The target was 2,4-dihydroxyhept-2-ene-1,7-dioic acid aldolase from Alphaproteobacteria.

Target sequence: MTLTAHVPTGHASRYLQQLCKHWGHKFETDFDAQQGRIALPMGAVRMTAAPEALTVTIEPKGDADVEQFKQVVVAHLDRFAFREGPLTFDWQ

Starting nanobody, numbered sequentially along the chain: EVQLVESGGRLVRTGGSLRLSCAASGFKSYLVSMGWFRQAPGKEREVVAAIVTLDDWIWHADFVKGRFTISRDNAKNTVYLQMNSLKPEDTAVYYCAASYKDSADVRGPFDYWGQGTQVTVSS

This is the structural model for those sequences.
């Protein structure tokens, strides 16, 4: 099961790289300026950066709390987005 | 039901050190965030430090920066507050708090609270 959020922002690549660098200290992570992957205990996170939006996809493991996983991702990205304020996540 | 049990509060002299512990039990899924709060008589409860358990992201209040350190034991679901260079102004009941959810505002809200442990710093 995968869930995807589109996140309007002009700083998608910066947030992607900041998050991947942050989590790369503890979790298996692979990224560049436009794409990133992180293996969290609750599941996989993937991101794609475009000039006007960040796309975030999560793949929860079978026993993971899906709403908790969403909140973890949202909270961490919002911490990097402090200058523009809370981001809008439209999960599908 | 989630239970948080603080320990380690006692009387210490100014300049002394103290370590508080908070043991968590009774949770159904993993607790995402934990923190320490304090409340002095006649004052509002204030956040001291917080930690995100997934990645050990840490926040400390400015009034304790350099003196207090939050940490945790992942295997035991225990969070600690190491308090150094204690001042009489640090006298308060210290509360442990926890939540299943992560929020960008580290200061809360927290869903679960311990009973508190008294720290008294004498002149």
């Amino acid at each position: 099961m995968t869930l995807t959020a589109h996140v309007p922002t002009g700083h998608a690549s910066r947030y992607l790289q900041q998050l991947c660098k942050h989590w790369g200290h503890k979790f298996e992570t692979d990224f560049d300026a436009q794409q990133g992957r992180i293996a969290l205990p609750m599941g996989a996170v993937r991101m794609t950066a475009a000039p006007e939006a960040l796309t975030v996809t999560i793949e929860p493991k079978g026993d993971a709390d899906v709403e908790q996983f969403k909140q973890v991702v949202v909270a961490h990205l919002d911490r990097f987005a402090f200058r523009e304020g809370p981001l809008t996540f439209d999960w599908q | 039901e989630v239970q948080l049990v603080e320990s380690g509060g006692r009387l210490v002299r100014t300049g002394g050190s103290l370590r508080l512990s908070c043991a968590a039990s009774g949770f159904k899924s993993y607790l995402v965030s934990m923190g320490w709060f304090r409340q002095a008589p006649g004052k509002e409860r204030e956040v001291v430090a917080a930690i995100v358990t997934l990645d050990d992201w840490i926040w400390h209040a400015d009034f304790v920066k350099g003196r207090f350190t939050i940490s945790r034991d992942n295997a035991k679901n225990t969070v600690y507050l190491q308090m150094n260079s204690l001042k009489p102004e640090d006298t308060a009941v210290y509360y442990c708090a926890a939540s299943y959810k992560d929020s960008a505002d580290v200061r809360g809200p927290f869903d679960y609270w311990g009973q508190g442990t008294q720290v008294t710093v004498s002149s």

All structures and outcomes here were predicted by computation, and none was measured.

## Mutant 1: position 30

The starting nanobody, the initial template, received serine in place of Tyr30 in CDR1. The tyrosine had rested against target Met42 and Gln68, with a backbone hydrogen bond to Gln68. The predicted effect was strongly negative. No reliable pose emerged, possibly because serine was too small and polar to cover that patch.

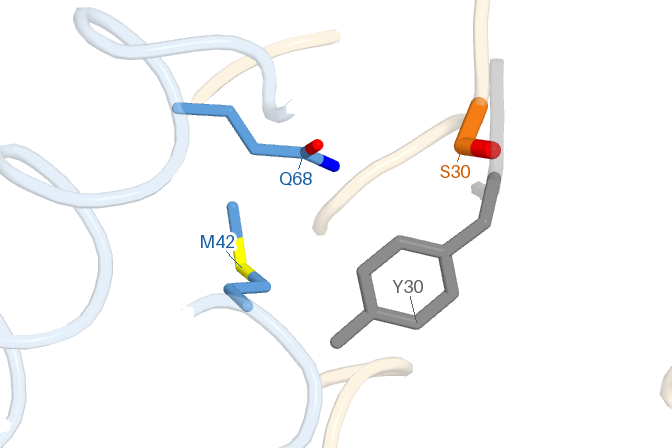
Serine (orange) in place of binder Tyr30 (gray), with target Met42 and Gln68 (blue). These views use one predicted model apiece and draw its polar contacts as dashes; only those that persist from model to model count as bonds in the text.

## Mutant 2: position 54

This mutant had tryptophan in place of Leu54, a CDR2 residue nestled among target Trp23, Phe27, Pro41 and Met42, with a backbone hydrogen bond to Lys26. A large predicted loss followed. The binder could not be placed with confidence, which suggested that this hydrophobic pocket had too little room for an indole ring.

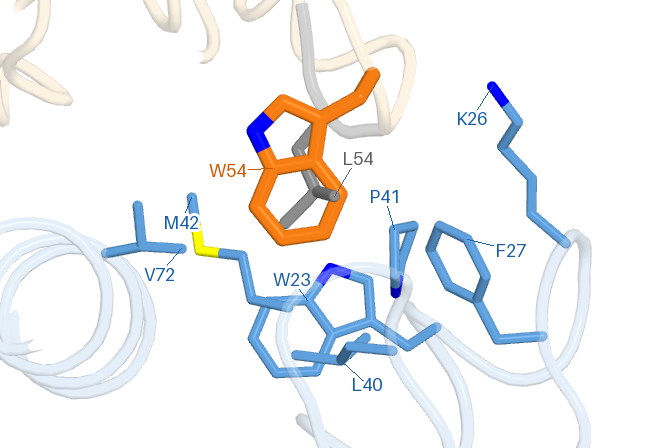
Tryptophan in place of binder Leu54, among target Trp23, Phe27, Pro41 and Met42.

## Mutant 3: position 102

CDR3 received leucine in place of Asp102. The aspartate had touched target Val72 and Ala75, hydrogen-bonded to His76 and formed a salt bridge with Arg79. The result was a predicted gain, and this mutant became the template.

Leu102 kept only the packing against Ala75, and binder Val32 eased away from target Val72, so the contacts did not explain the gain. Perhaps a nonpolar side chain was cheaper to bury against this helix than a carboxylate, which must shed its water.

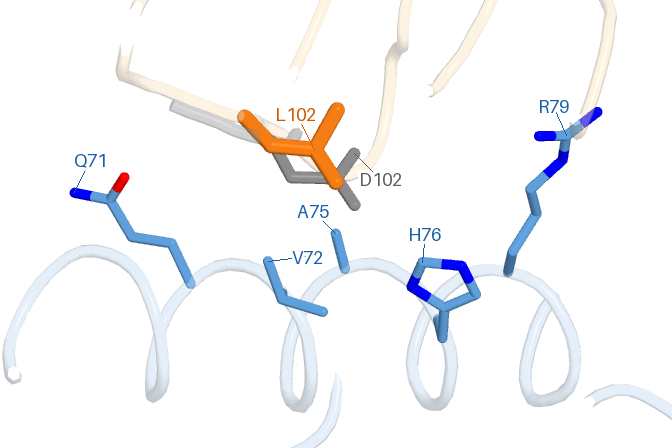
Leucine in place of binder Asp102, beside target Val72, Ala75, His76 and Arg79.

## Mutant 4: positions 54, 101 and 102

Isoleucine in place of Leu54 came with glutamine in place of Lys101 and arginine in place of Leu102. Leu54 had filled the pocket around target Phe27, Lys101 had grazed target Gln71, and Leu102 had leaned on target Ala75. Together they produced a large predicted loss, with no dependable pose. Isoleucine's branching near the backbone or a positive charge near target Arg79 could have hurt, but no mutation was isolated.

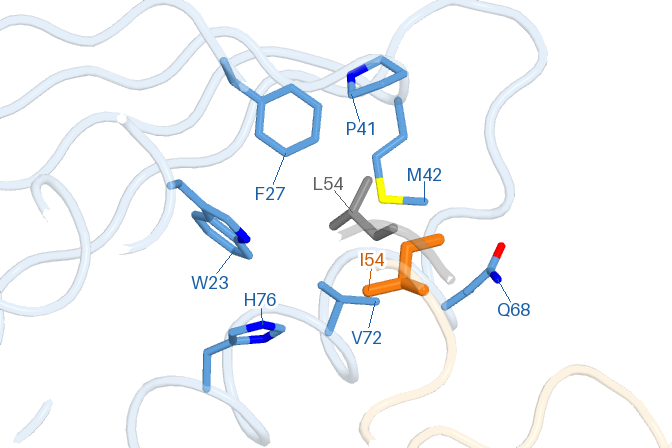
Isoleucine in place of binder Leu54, with target Trp23, Phe27, Pro41 and Met42.

## Mutant 5: position 30

The mutation was phenylalanine in place of Tyr30, whose only steady contact in this template was a backbone hydrogen bond to target Gln68. The predicted effect was positive, and Phe30 entered the template. The backbone bond persisted and no new contact accounted for the improvement. The hydroxyl may simply have been unhelpful in a spot that preferred a nonpolar group.

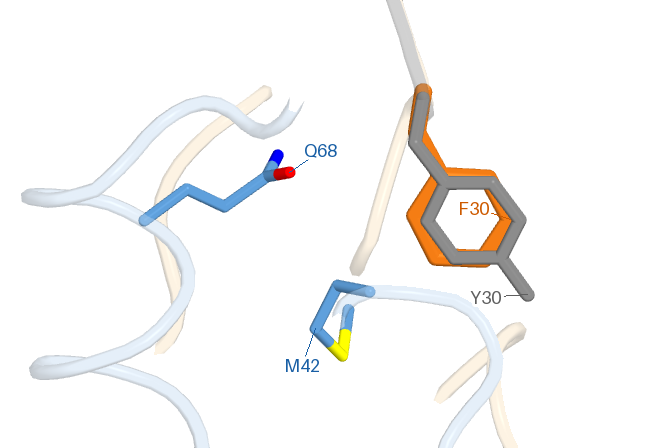
Phenylalanine in place of binder Tyr30, near target Met42 and Gln68.

## Mutant 6: positions 30, 54 and 57

This mutant combined serine in place of Phe30, isoleucine in place of Leu54 and aspartate in place of Trp57. Phe30 had made the backbone bond to target Gln68, and Leu54 had met target Phe27, Pro41 and Met42. Trp57, in CDR2, had lain across target His22, His76, Arg79 and Phe80.

The predicted loss was large, and the binding geometry became uncertain. Serine at position 30 had already been damaging alone and might have sufficed, although the other mutations could have contributed.

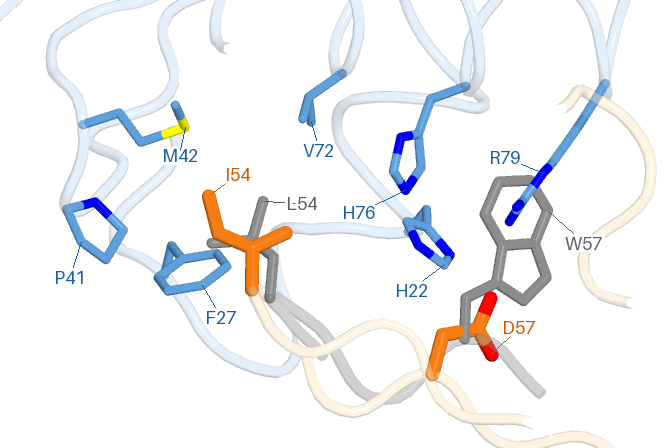
Isoleucine in place of binder Leu54 and aspartate in place of Trp57, with target His22, Phe27, Met42 and Arg79.

## Mutant 7: position 52

CDR2 took leucine in place of Val52, which had only brushed target His76 and Arg79. The predicted effect was negative.

Leu52 still just reached His76. Elsewhere, binder Leu54 gained packing against target Leu40, and binder Ile58 and Leu102 gained backbone hydrogen bonds to target Arg79 and Gln71, respectively. The salt bridge from binder Asp56 to target Lys26 disappeared. The longer side chain may have nudged the loop, but these mixed changes gave no clear cause.

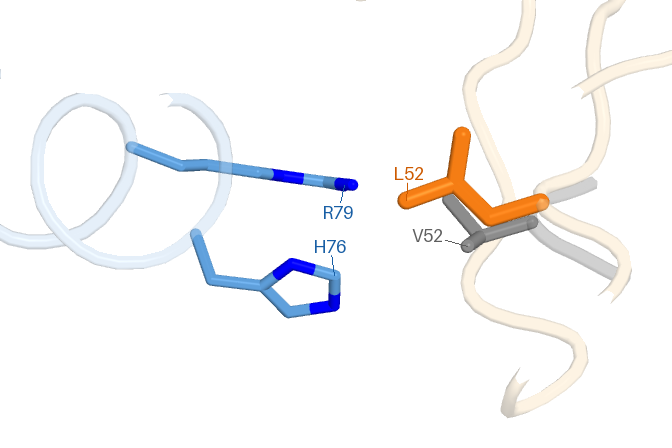
Leucine in place of binder Val52, near target His76 and Arg79.

## Mutant 8: position 32

Here CDR1 carried leucine in place of Val32, which had been in faint contact with target Gln68 and Val72. The predicted effect was neutral, and the template kept valine. Leu32 packed against both residues, and binder Leu102 gained a backbone hydrogen bond to target Gln71. There was apparently room for a larger side chain, but little reward for filling it.

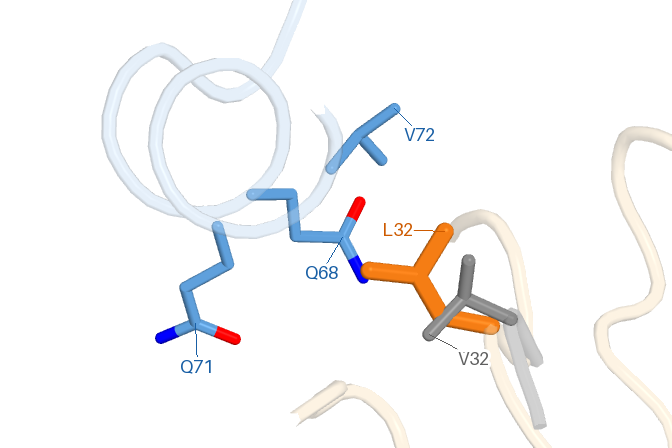
Leucine in place of binder Val32, facing target Gln68, Gln71 and Val72.

## Mutant 9: position 55

The mutation was tryptophan in place of Asp55 in CDR2. The aspartate had hydrogen-bonded to target His22, Trp23 and His76 while packing against Trp23. The predicted effect was strongly negative, and no trustworthy pose remained. A bulky indole cannot accept hydrogen bonds as a carboxylate does, and it probably crowded the site as well.

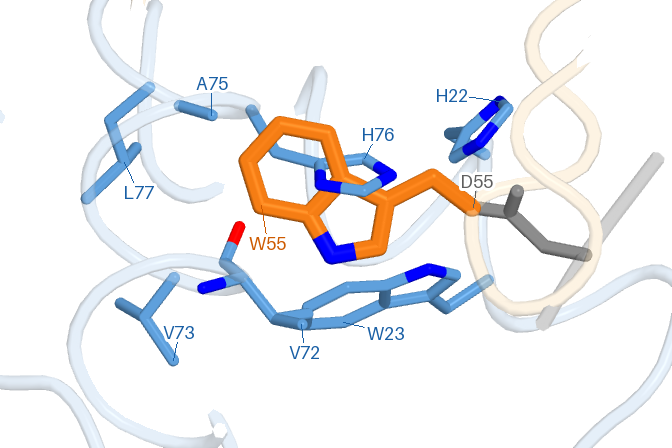
Tryptophan in place of binder Asp55, overlaid on the template's pose, with target His22, Trp23 and His76.

## Mutant 10: position 55

With glutamate in place of Asp55, the side chain that had bonded to target His22, Trp23 and His76 kept its charge and grew by a methylene group. This brought a large predicted loss and left the pose unresolved. Charge alone was evidently insufficient, and the hydrogen bonds likely depended on aspartate's shorter reach.

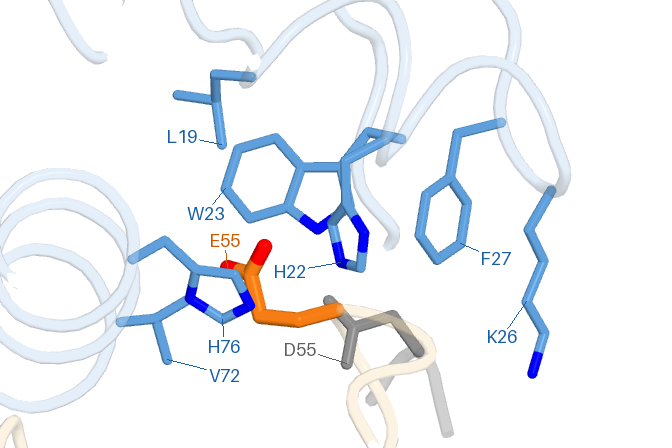
Glutamate in place of binder Asp55, overlaid on the template's pose, with target His22, Trp23, Lys26 and His76.

## Mutant 11: position 57

This mutant had histidine in place of Trp57, whose ring had covered target His22, His76, Arg79 and Phe80. The predicted loss was large. His57 merely skimmed His22, suggesting that the smaller, more polar ring could not span the patch. New contacts from binder Ser29, Asp55 and Leu102 to target Asp65, Phe27 and Gln71, respectively, did not compensate.

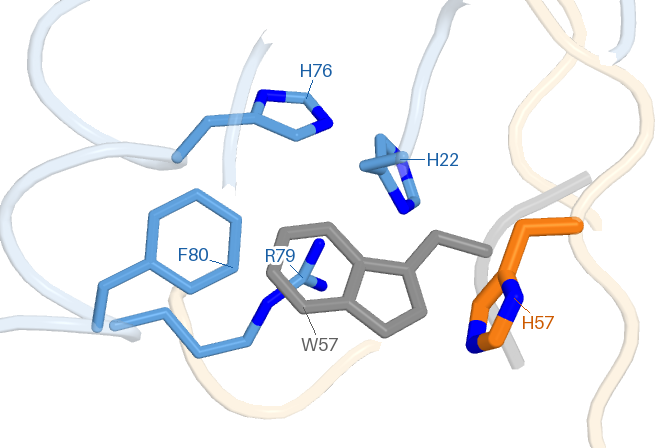
Histidine in place of binder Trp57, with target His22, His76, Arg79 and Phe80.

## Mutant 12: position 57

Next came aspartate in place of Trp57, at the same patch of target His22, His76, Arg79 and Phe80. The predicted effect was negative, though less so than with histidine. Asp57 formed a salt bridge with Arg79, while binder Leu102 gained packing against Arg79 and a backbone bond to target Gln71. The charge pairing may have partly offset the missing aromatic surface.

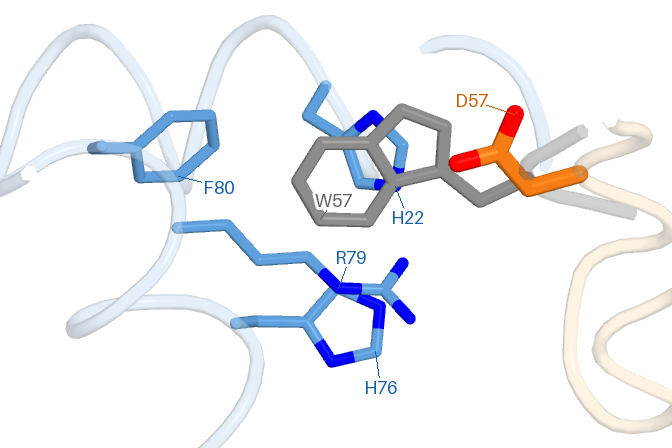
Aspartate in place of binder Trp57, with target His22, His76, Arg79 and Phe80.

## Mutant 13: positions 55, 102 and 104

Serine in place of Asp55 was joined by methionine in place of Leu102 and tyrosine in place of Ala104. Asp55 had bonded to target His22, Trp23 and His76. In this template, Leu102 had touched target Val72 and Ala75, and Ala104 had touched target Asp78.

The outcome was a large predicted loss, without a credible pose. Removing Asp55 was a plausible cause given its other replacements, but the CDR3 mutations could not be cleared.

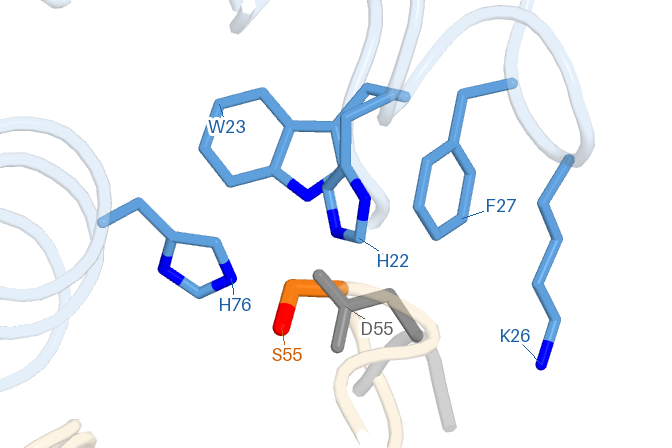
Serine in place of binder Asp55, overlaid on the template's pose, with target His22, Trp23 and His76.

## Mutant 14: positions 32, 100 and 106

The mutations were leucine in place of Val32, lysine in place of Tyr100 and methionine in place of Val106. Val32 had lightly touched target Gln68 and Val72. In CDR3, Tyr100 had made a backbone hydrogen bond to Gln68, and Val106 had grazed target Arg79. The combination gave a predicted gain and became the template.

Leu32 packed against Gln68 and Val72, while Lys100 and Met106 kept their predecessors' contacts. Binder Leu54 reached target Leu40, binder Ile58 and Leu102 gained backbone bonds to target Arg79 and Gln71, and binder Asp56 lost its salt bridge to target Lys26. The same shifts had accompanied a loss in mutant 7, so they did not explain the gain. Since Leu32 alone had been neutral, at least one CDR3 mutation probably mattered, perhaps together with it.

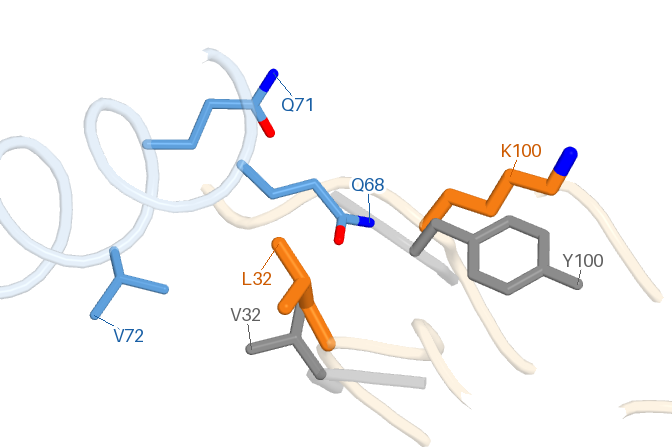
Leucine in place of binder Val32 and lysine in place of Tyr100, with target Gln68, Gln71 and Val72.

## Mutant 15: positions 33, 57 and 58

This mutant carried threonine in place of Ser33, aspartate in place of Trp57 and threonine in place of Ile58. Ser33 had made no lasting target contact, Trp57 had covered target His22, His76, Arg79 and Phe80, and Ile58 had made a backbone bond to Arg79. The predicted effect was strongly negative.

Asp57 touched His22 and paired with Arg79, but neither threonine steadily engaged the target. Binder Leu54 lost its backbone bond to target Lys26, and binder Asp55 its packing against His76, although binder Asp56 regained its salt bridge. Losing the indole likely contributed, as in mutant 12, while the threonines' share remained unknown.

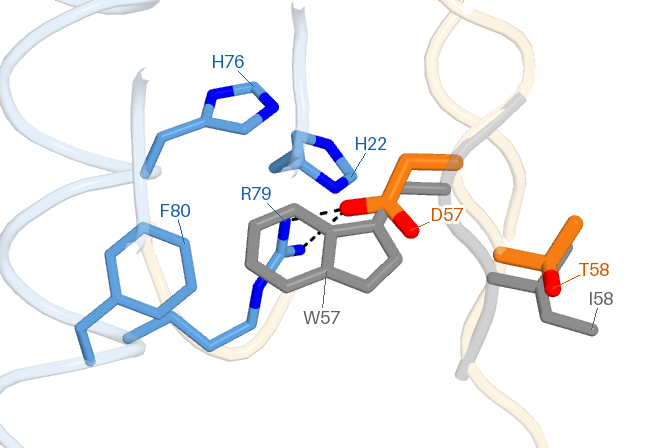
Aspartate in place of binder Trp57 and threonine in place of Ile58, with target His22, His76, Arg79 and Phe80.

## Mutant 16: position 30

CDR1 received leucine in place of Phe30, which had held a backbone hydrogen bond to target Gln68. There was no appreciable predicted gain or loss, and the template kept phenylalanine. Leu30 preserved the bond, while target Lys26 traded its backbone bond with binder Leu54 for a salt bridge with binder Asp56. A sizeable nonpolar side chain seemed sufficient here, aromatic or not.

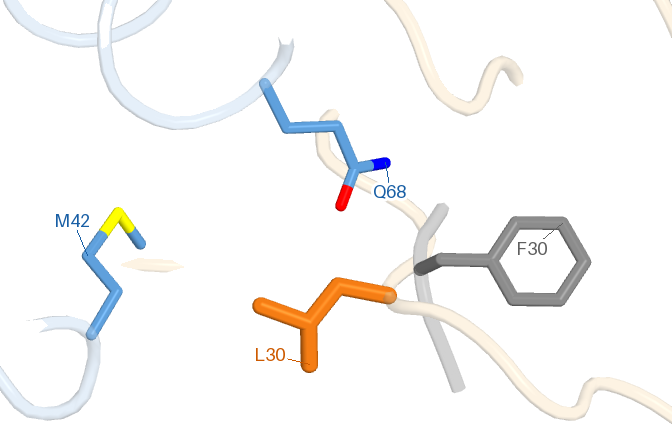
Leucine in place of binder Phe30, near target Met42 and Gln68.

## The best design and what the predictions favored

Mutant 14 was the best overall, a large predicted gain over the start, with a confidently modelled interface. It carried forward Phe30, Leu32, Lys100, Leu102 and Met106.

Final sequence: EVQLVESGGRLVRTGGSLRLSCAASGFKSFLLSMGWFRQAPGKEREVVAAIVTLDDWIWHADFVKGRFTISRDNAKNTVYLQMNSLKPEDTAVYYCAASKKLSADMRGPFDYWGQGTQVTVSS

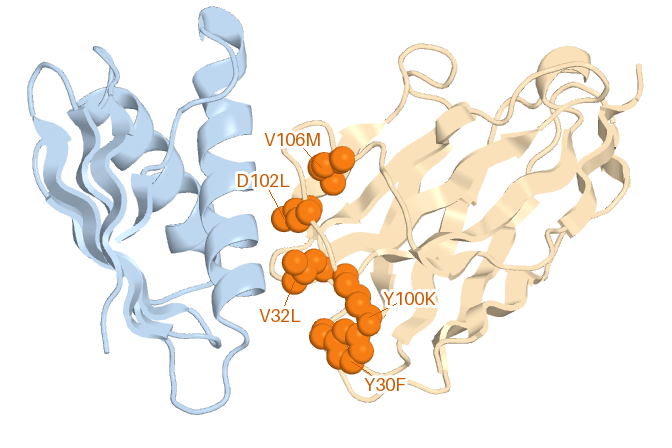
The final complex, with the target pale blue, the binder pale orange and side chains that differ from the start as orange spheres.

The predictions favored an interface anchored by CDR2. Binder Leu54 occupied the hydrophobic pocket of target Trp23, Phe27, Leu40, Pro41 and Met42. Binder Asp55 offered a short carboxylate to target His22, Trp23 and His76, and binder Trp57 spread a broad aromatic face over target His22, His76, Arg79 and Phe80.

Around that core, they favored phenylalanine or leucine at binder position 30, and leucine over aspartate at 102, beside target Ala75. Position 32 accepted valine or leucine, while Lys100 and Met106 were supported only in combination with Leu32. They disfavored serine at 30, leucine at 52, tryptophan at 54, and every tested replacement of Asp55 or Trp57, even those that preserved the charge or an aromatic ring.